# Mutations in a nanobody against a Fistulina hepatica DRBM domain-containing protein

The target was a DRBM domain-containing protein from Fistulina hepatica ATCC 64428.

Target sequence: MNNQHIDGSVRLNNYLQAKNRLNALNYEQYMEGPRNAPTWTVRVKIDGVVLGSASGRQIHIARDLAANQALETLIQAWGY

Starting nanobody (VHH), numbered sequentially along the chain: EVQLVESGGGLVQAGGSLRLSCVASGIDVRKDIMAWYRQPPGNERDWVATIFRKLTNYADSVKGRFTVSRDNAKNTLYLQMNSLEPEDTATYYCWDLDDRIWGQGTLVTVSS

The two are predicted to dock like this:
């Protein structure tokens, strides 16, 4: 389980490509908090629906976590 | 044919509550990733909430005030909206991600 967040965005891309839905994928990201300690939030959208969201000090970690969350939901809905 | 029909909108005073419905046909709301969006006057559609099985997610602006749910026997989604604010004024849409289908929308107007 711990390794899934490291490559989450790659795994999501591959899954969506296999389903011919890669063009539906969008990332929304923004920064909040103090300038010297910002928090990044990344949301994963599929056709505009937010399916994953994560926050953290490092944007790439937040992105991979959000992507893994979205991927888990999509696998449950659409299968492997 | 897949069809989504929203209802329950209307005029309500700030601080009030409304419950929106989205009746689905041609799909099974248990199986699809479903969402609520809203479009404030003159603005783009904004995501509000998602429901899939036991998973629910909410936009920060509505978290704690809105609850999405469904009645599987009626093939219907609900959006319970509490503590309404004038900024919640919008046309509310039901969305089926699996089929990429919108409903026609229901207007909610929140007055001071």
């Amino acid at each position: 389980m711990n390794n899934q967040h490291i490559d989450g965005s790659v795994r999501l891309n591959n899954y969506l490509q296999a389903k011919n839905r890669l063009n539906a994928l969008n990332y929304e990201q923004y920064m909040e908090g103090p300038r010297n300690a910002p928090t990044w939030t990344v949301r994963v959208k599929i056709d505009g629906v937010v399916l994953g969201s994560a926050s953290g000090r490092q944007i790439h970690i937040a992105r991979d976590l959000a992507a893994n969350q979205a991927l888990e939901t999509l696998i449950q809905a659409w299968g492997y | 044919e897949v069809q989504l029909v929203e209802s329950g909108g209307g005029l309500v005073q700030a601080g009030g509550s409304l419950r929106l419905s989205c009746v689905a046909s041609g799909i099974d709301v248990r199986k699809d990733i479903m969402a609520w969006y809203r479009q404030p006057p003159g603005n783009e559609r904004d995501w509000v909430a998602t429901i899939f099985r036991k998973l629910t997610n909410y936009a920060d602006s509505v978290k704690g005030r809105f609850t999405v749910s469904r009645d599987n026997a009626k093939n219907t989604l609900y959006l319970q909206m509490n503590s309404l604010e004038p900024e919640d004024t919008a046309t509310y849409y039901c969305w089926d991600l699996d089929d990429r289908i919108w409903g026609q929308g229901t207007l909610v107007t929140v007055s001071s």

Nothing was measured experimentally; all structures and binding effects are computational predictions.

## Variant 1: L97M

L97M changed a CDR3 leucine that lay against target I46, D47, V49 and L51 and made a backbone hydrogen bond to target R21. The mutation was predicted to be harmless but no improvement, so the starting design remained the template, the best design so far.

M97 kept the hydrogen bond and most of the packing, exchanging target D47 for W78. Binder D98 gained contacts with target R21 and W78, while binder A35 lost target V49 and binder Y37 lost target G48. These shifts may have canceled out.

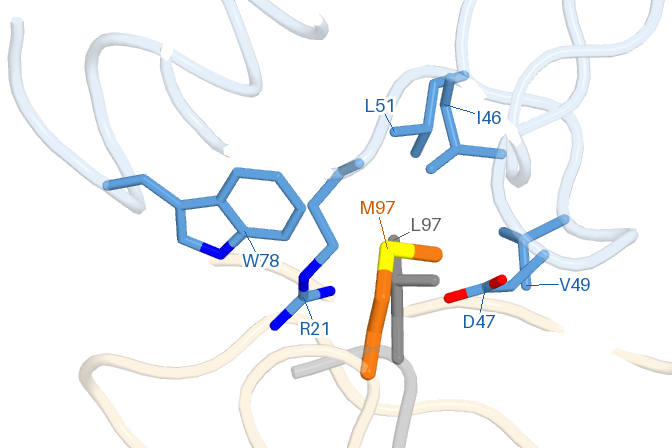
L97M beside target R21, I46, D47, V49, L51 and W78, with the old side chain gray, the new one orange and target residues blue. Dashes in these pictures mark polar contacts in a single prediction; the text counts only contacts that most of the models share.

## Variant 2: F52L and R53K

F52L and R53K altered neighbors in CDR2. F52 rested on T73, Q76 and A77 of a target helix, and R53 touched Q76 and hydrogen-bonded to its backbone. The calculation disfavored the pair.

The complex could not be modelled reliably, leaving the new contacts unknown. Leucine may have covered less of the helix than the ring did, but the two effects could not be separated.

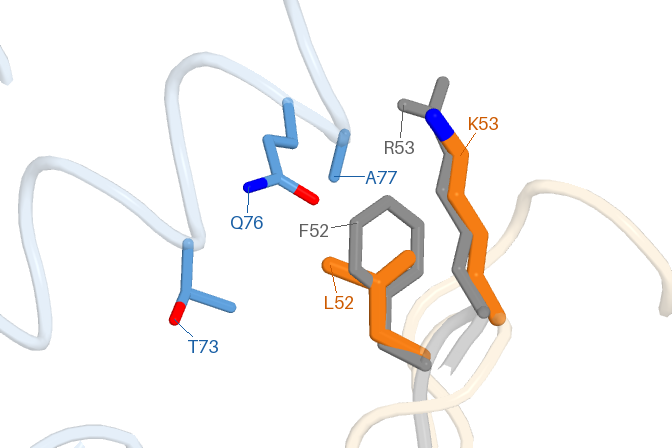
F52L and R53K with target T73, Q76 and A77.

## Variant 3: R53K and R100V

R53K, at the contact with target Q76, was next paired with R100V in CDR3. R100 formed a salt bridge with target D47 while lying against the like-charged target R21. Together the mutations were predicted to destabilize the complex.

No dependable pose emerged. Valine cannot form a salt bridge, and lysine offers fewer hydrogen-bond donors than arginine, so either change could have contributed.

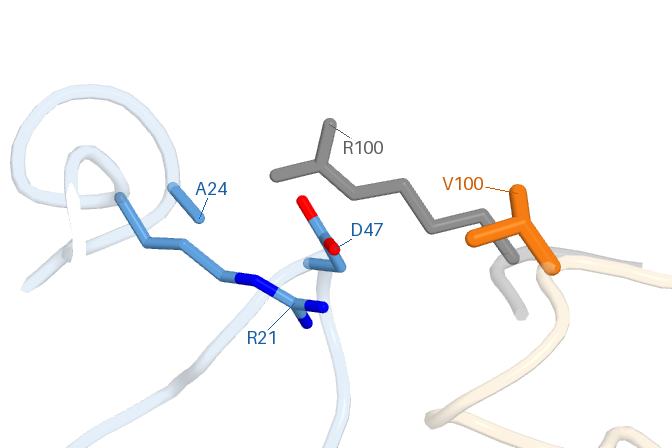
R100V with target R21, A24 and D47.

## Variant 4: T50N and F52L

T50N and F52L both fell in CDR2. T50 touched V49 on a target strand and hydrogen-bonded to the backbone of V50, while F52 covered the target helix. This combination was predicted to be harmful.

The binding geometry was uncertain. F52L was shared with variant 2 and was therefore a suspect, although the longer, more polar asparagine might also have fitted poorly against the strand.

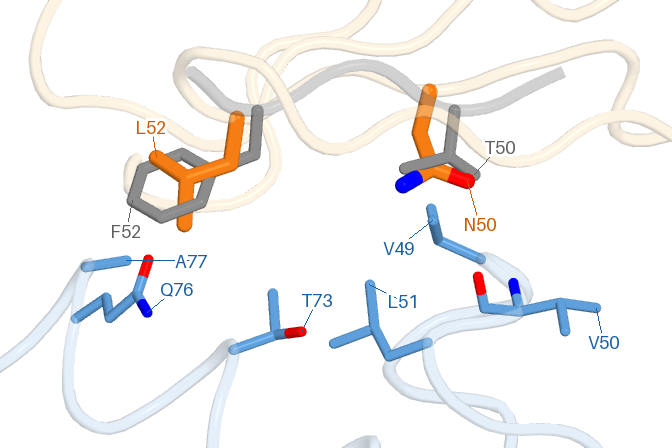
T50N and F52L with target V49, V50, L51, T73, Q76 and A77.

## Variant 5: T50S

T50S removed a methyl group from the threonine that met target V49 and V50. The calculation showed no real preference, and the template kept T50.

S50 only grazed those two residues, and binder W95 lost its contact with target V49. Binder D98 gained a backbone hydrogen bond to target R21 and packing on W78, which may have offset the looser fit.

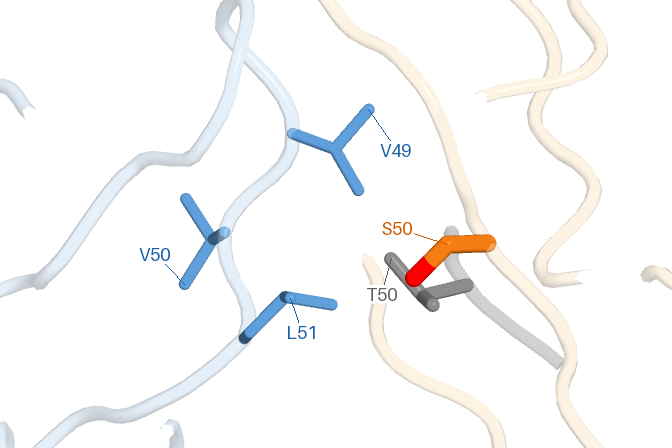
T50S with target V49, V50 and L51.

## Variant 6: F52R and R100N

F52R replaced the ring on target T73, Q76 and A77, and R100N replaced the salt-bridge partner of target D47. The variant was strongly disfavored by the calculation.

There was no trustworthy model of its contacts. A charged arginine plausibly suited the helix surface less well than a flat hydrophobic ring, but the share due to R100N was unknown.

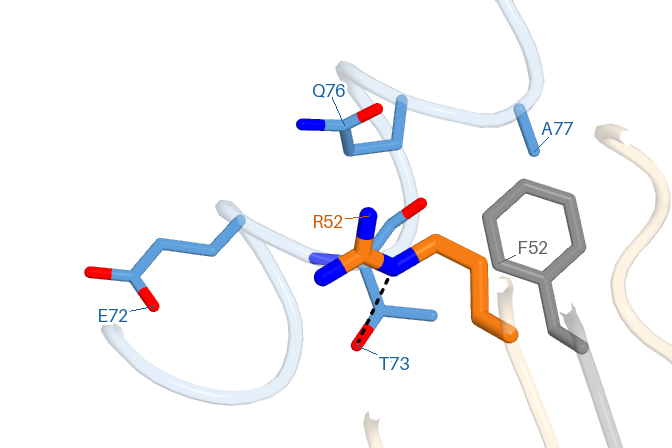
F52R with target E72, T73, Q76 and A77.

## Variant 7: R100S

R100S, made alone, shortened the arginine that touched target R21 and D47. It was predicted to be neutral and was not carried forward.

S100 made no lasting contact with the target. Binder Y37 and T50 each lost a hydrogen bond to the target backbone, while binder N57 gained one and binder L97 reached target W78. Losing the attraction to D47 may have been balanced by relief of the repulsion from R21. The salt bridge thus looked dispensable, and its loss alone was an unlikely explanation for variants 3 and 6.

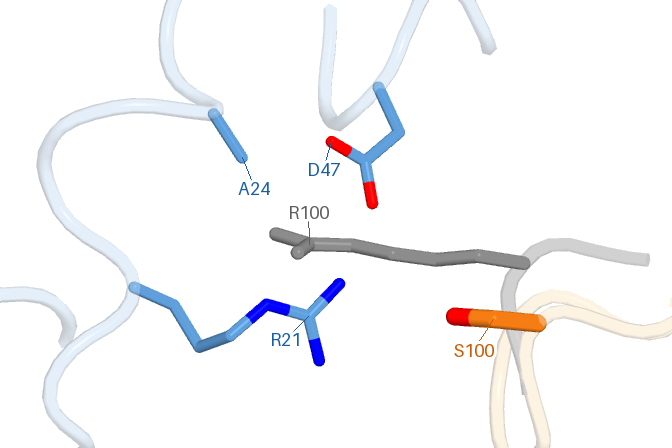
R100S with target R21, A24 and D47.

## Variant 8: I33L

I33L changed a CDR1 residue that touched both L51 on the target strand and A77 on the target helix. The swap was predicted to destabilize the complex.

L33 could not be placed with confidence. Because the two side chains are similar in size and hydrophobicity, shape was the likely issue: isoleucine's branch near the backbone may have fitted better between strand and helix.

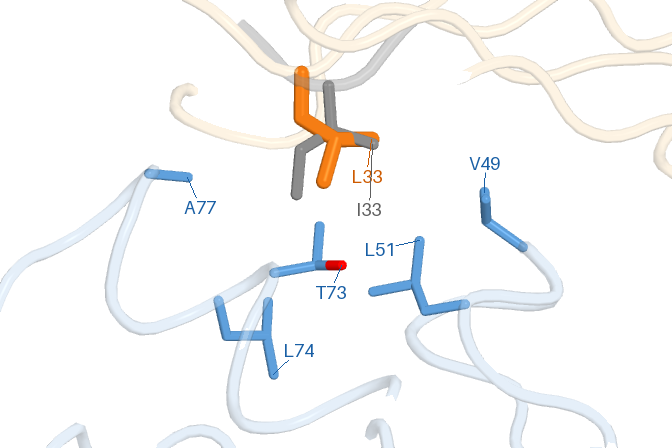
I33L with target V49, L51, T73, L74 and A77.

## Variant 9: L97Y

L97Y put an aromatic ring where leucine met target I46, D47, V49 and L51. The calculation disfavored it.

No reliable structure was obtained. Since flexible methionine had been tolerated here, the rigid, bulkier tyrosine may have lacked room.

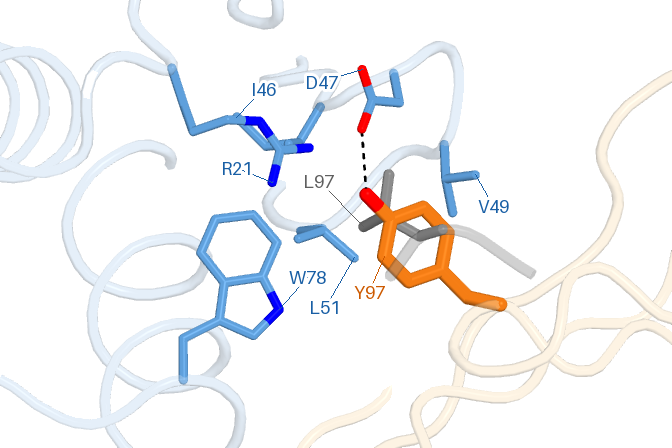
L97Y with target R21, I46, D47, V49, L51 and W78.

## Variant 10: A35L

A35L enlarged a CDR1 alanine that sat against target V49. This mutation was predicted to be very harmful, and the starting design was still the template.

The model did not settle on a binding mode. Binder Y37, T50, W95 and L97 also surrounded V49 in the template, so three extra carbons probably crowded an already filled space.

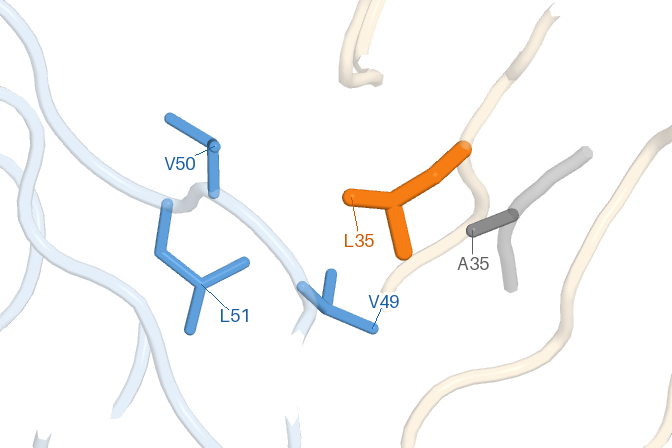
A35L with target V49, V50 and L51.

## Variant 11: R30N and N57F

R30N changed a CDR1 residue with no consistent target contact, and N57F a CDR2 residue that only brushed target L51. The pair was predicted to stabilize the complex, and both mutations entered the template.

N30 likewise made no steady contact, whereas F57 spread over target V50, L51, G52 and Q69. Binder L97 and D98 gained packing on target W78. Binder R53 lost its hydrogen bond to target Q76, and binder Y37 and W95 lost packing on target G48 and V49, respectively. Burial of the strand by the new ring, helped by the absence of a side chain at G52, was the likeliest explanation, although N57F was never tested alone.

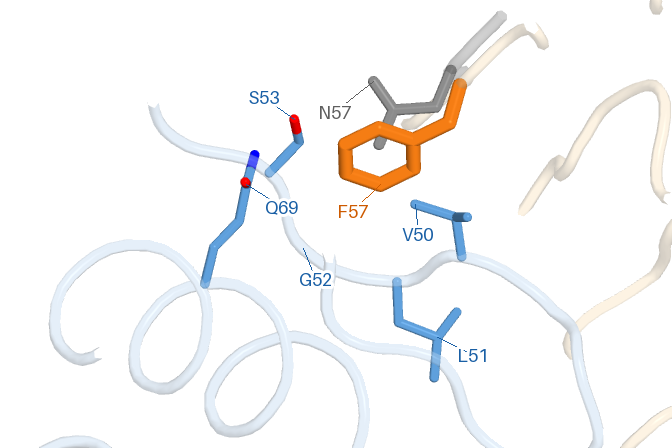
N57F with target V50, L51, G52, S53 and Q69.

## Variant 12: F52L

F52L was now made by itself, replacing the ring that lay on target T73, Q76 and A77. Against the new template, it was predicted to destabilize the complex severely.

No convincing pose was found, but the effect this time belonged to one mutation. Hydrophobicity alone was apparently insufficient, and the helix seemed to need the broad face of phenylalanine. That reading also fitted variants 2, 4 and 6, without clearing their other mutations.

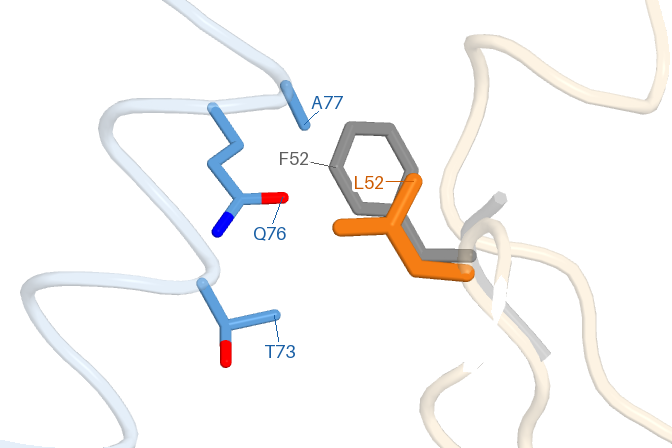
F52L with target T73, Q76 and A77.

## Variant 13: L97E

L97E introduced a negative charge where the template's leucine touched target I46, D47, V49 and W78. The calculation favored it, and this variant became the template.

E97 formed a salt bridge with target R21 and still lay against I46 and D47. Binder W95 gained contact with target D47, and binder Y37 lost its hydrogen bond to target G48. Pairing with R21 presumably outweighed both the lost hydrophobic contacts and the nearby negative charge of D47. Glutamate is slender like methionine, but supplies a charge that neither methionine nor tyrosine could offer.

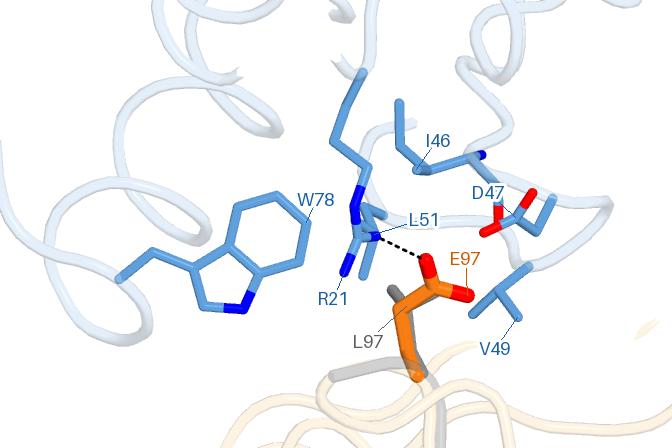
L97E with target R21, I46, D47, V49, L51 and W78.

## Variant 14: D32N

D32N neutralized a CDR1 aspartate that had no persistent contact with the target. It was predicted to be helpful and joined R30N, N57F and L97E in the template.

N32 made no persistent contact either, and none changed elsewhere, so the contacts did not explain the gain. An effect on loop conformation or overall charge was possible.

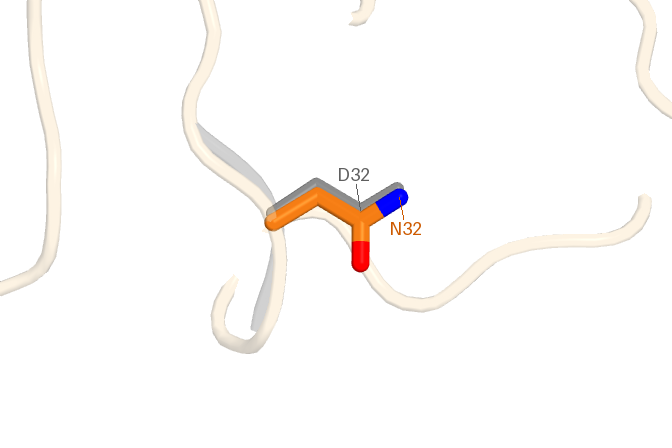
D32N, with no target residue close enough to be drawn.

## Variant 15: N30D and E97L

N30D added a negative charge at a CDR1 position outside the contact surface. E97L restored leucine in place of the glutamate that paired with target R21 and touched I46 and D47. The calculation strongly disfavored this variant, and the template kept N30 and E97.

D30 did not engage the target. L97 made a backbone hydrogen bond to target R21 and touched I46, D47, L51 and W78, and binder I33 gained target T73. Loss of the salt bridge was a likely cause, in line with variant 13, though the charge at position 30 may have added to the penalty.

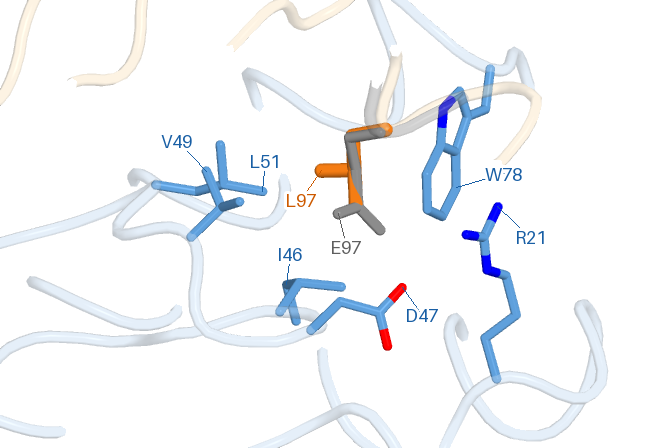
E97L with target R21, I46, D47, V49, L51 and W78.

## Variant 16: D98G

D98G removed a CDR3 side chain. D98 leaned on target W78 and hydrogen-bonded to it, while its backbone bonded to target R21. The mutation was predicted to be harmful and was not kept.

G98 retained only the backbone bond to R21. The missing W78 contacts probably accounted for the result, and glycine may also have loosened the loop beside E97.

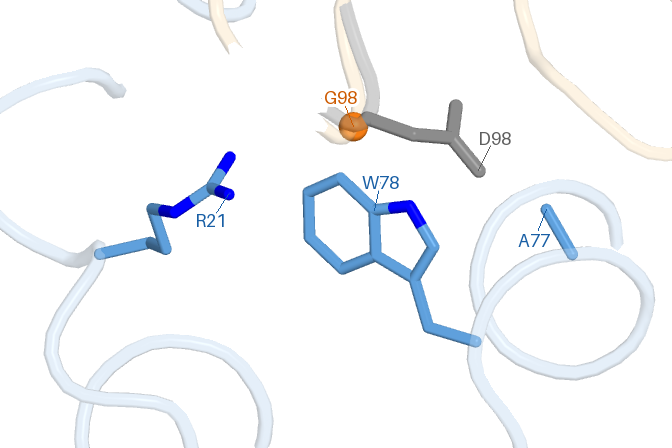
D98G with target R21, A77 and W78.

## The final design: R30N, D32N, N57F and L97E

The best design was variant 14. The calculation strongly favored it over the starting nanobody, and its interface was predicted with moderate confidence.

Final sequence: EVQLVESGGGLVQAGGSLRLSCVASGIDVNKNIMAWYRQPPGNERDWVATIFRKLTFYADSVKGRFTVSRDNAKNTLYLQMNSLEPEDTATYYCWDEDDRIWGQGTLVTVSS

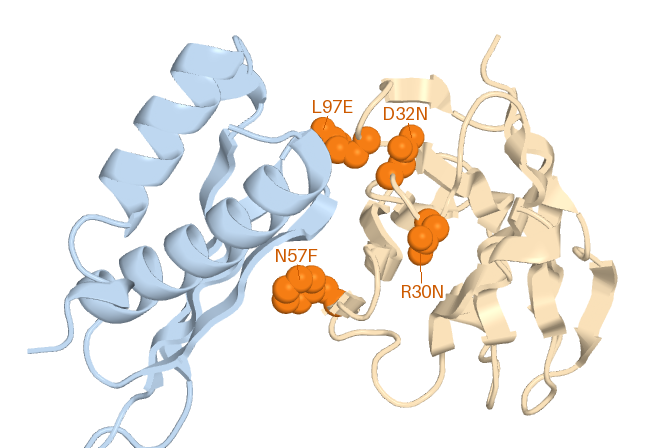
The whole final complex, with the target pale blue, the binder pale orange and the side chains changed by R30N, D32N, N57F and L97E as orange spheres.

## What the predictions favored against this target

The predictions favored a close, largely hydrophobic fit around target V49, V50 and L51 and the helix bearing T73, Q76 and A77. On the binder, this meant a branched isoleucine at 33, a small alanine at 35 and phenylalanine at 52, with a second ring at 57 probably helping. Binder Y37 and T50 hydrogen-bonded to the target backbone, though serine was tolerated at 50. Binder W47 and L55 added packing and D60 paired with target R43, but these three and Y37 were never varied.

Near target R21 and W78, acidic CDR3 residues were preferred: glutamate at 97 for the salt bridge and aspartate at 98 for the tryptophan contact. Binder R100 could be replaced by serine in the starting design, and asparagine was favored over aspartate at 32 for no evident structural reason.

The calculations argued against leucine at binder positions 33, 35 and 52, tyrosine at 97 and glycine at 98. Among single mutations, the largest predicted penalties came from enlarging A35 and from removing the ring of F52.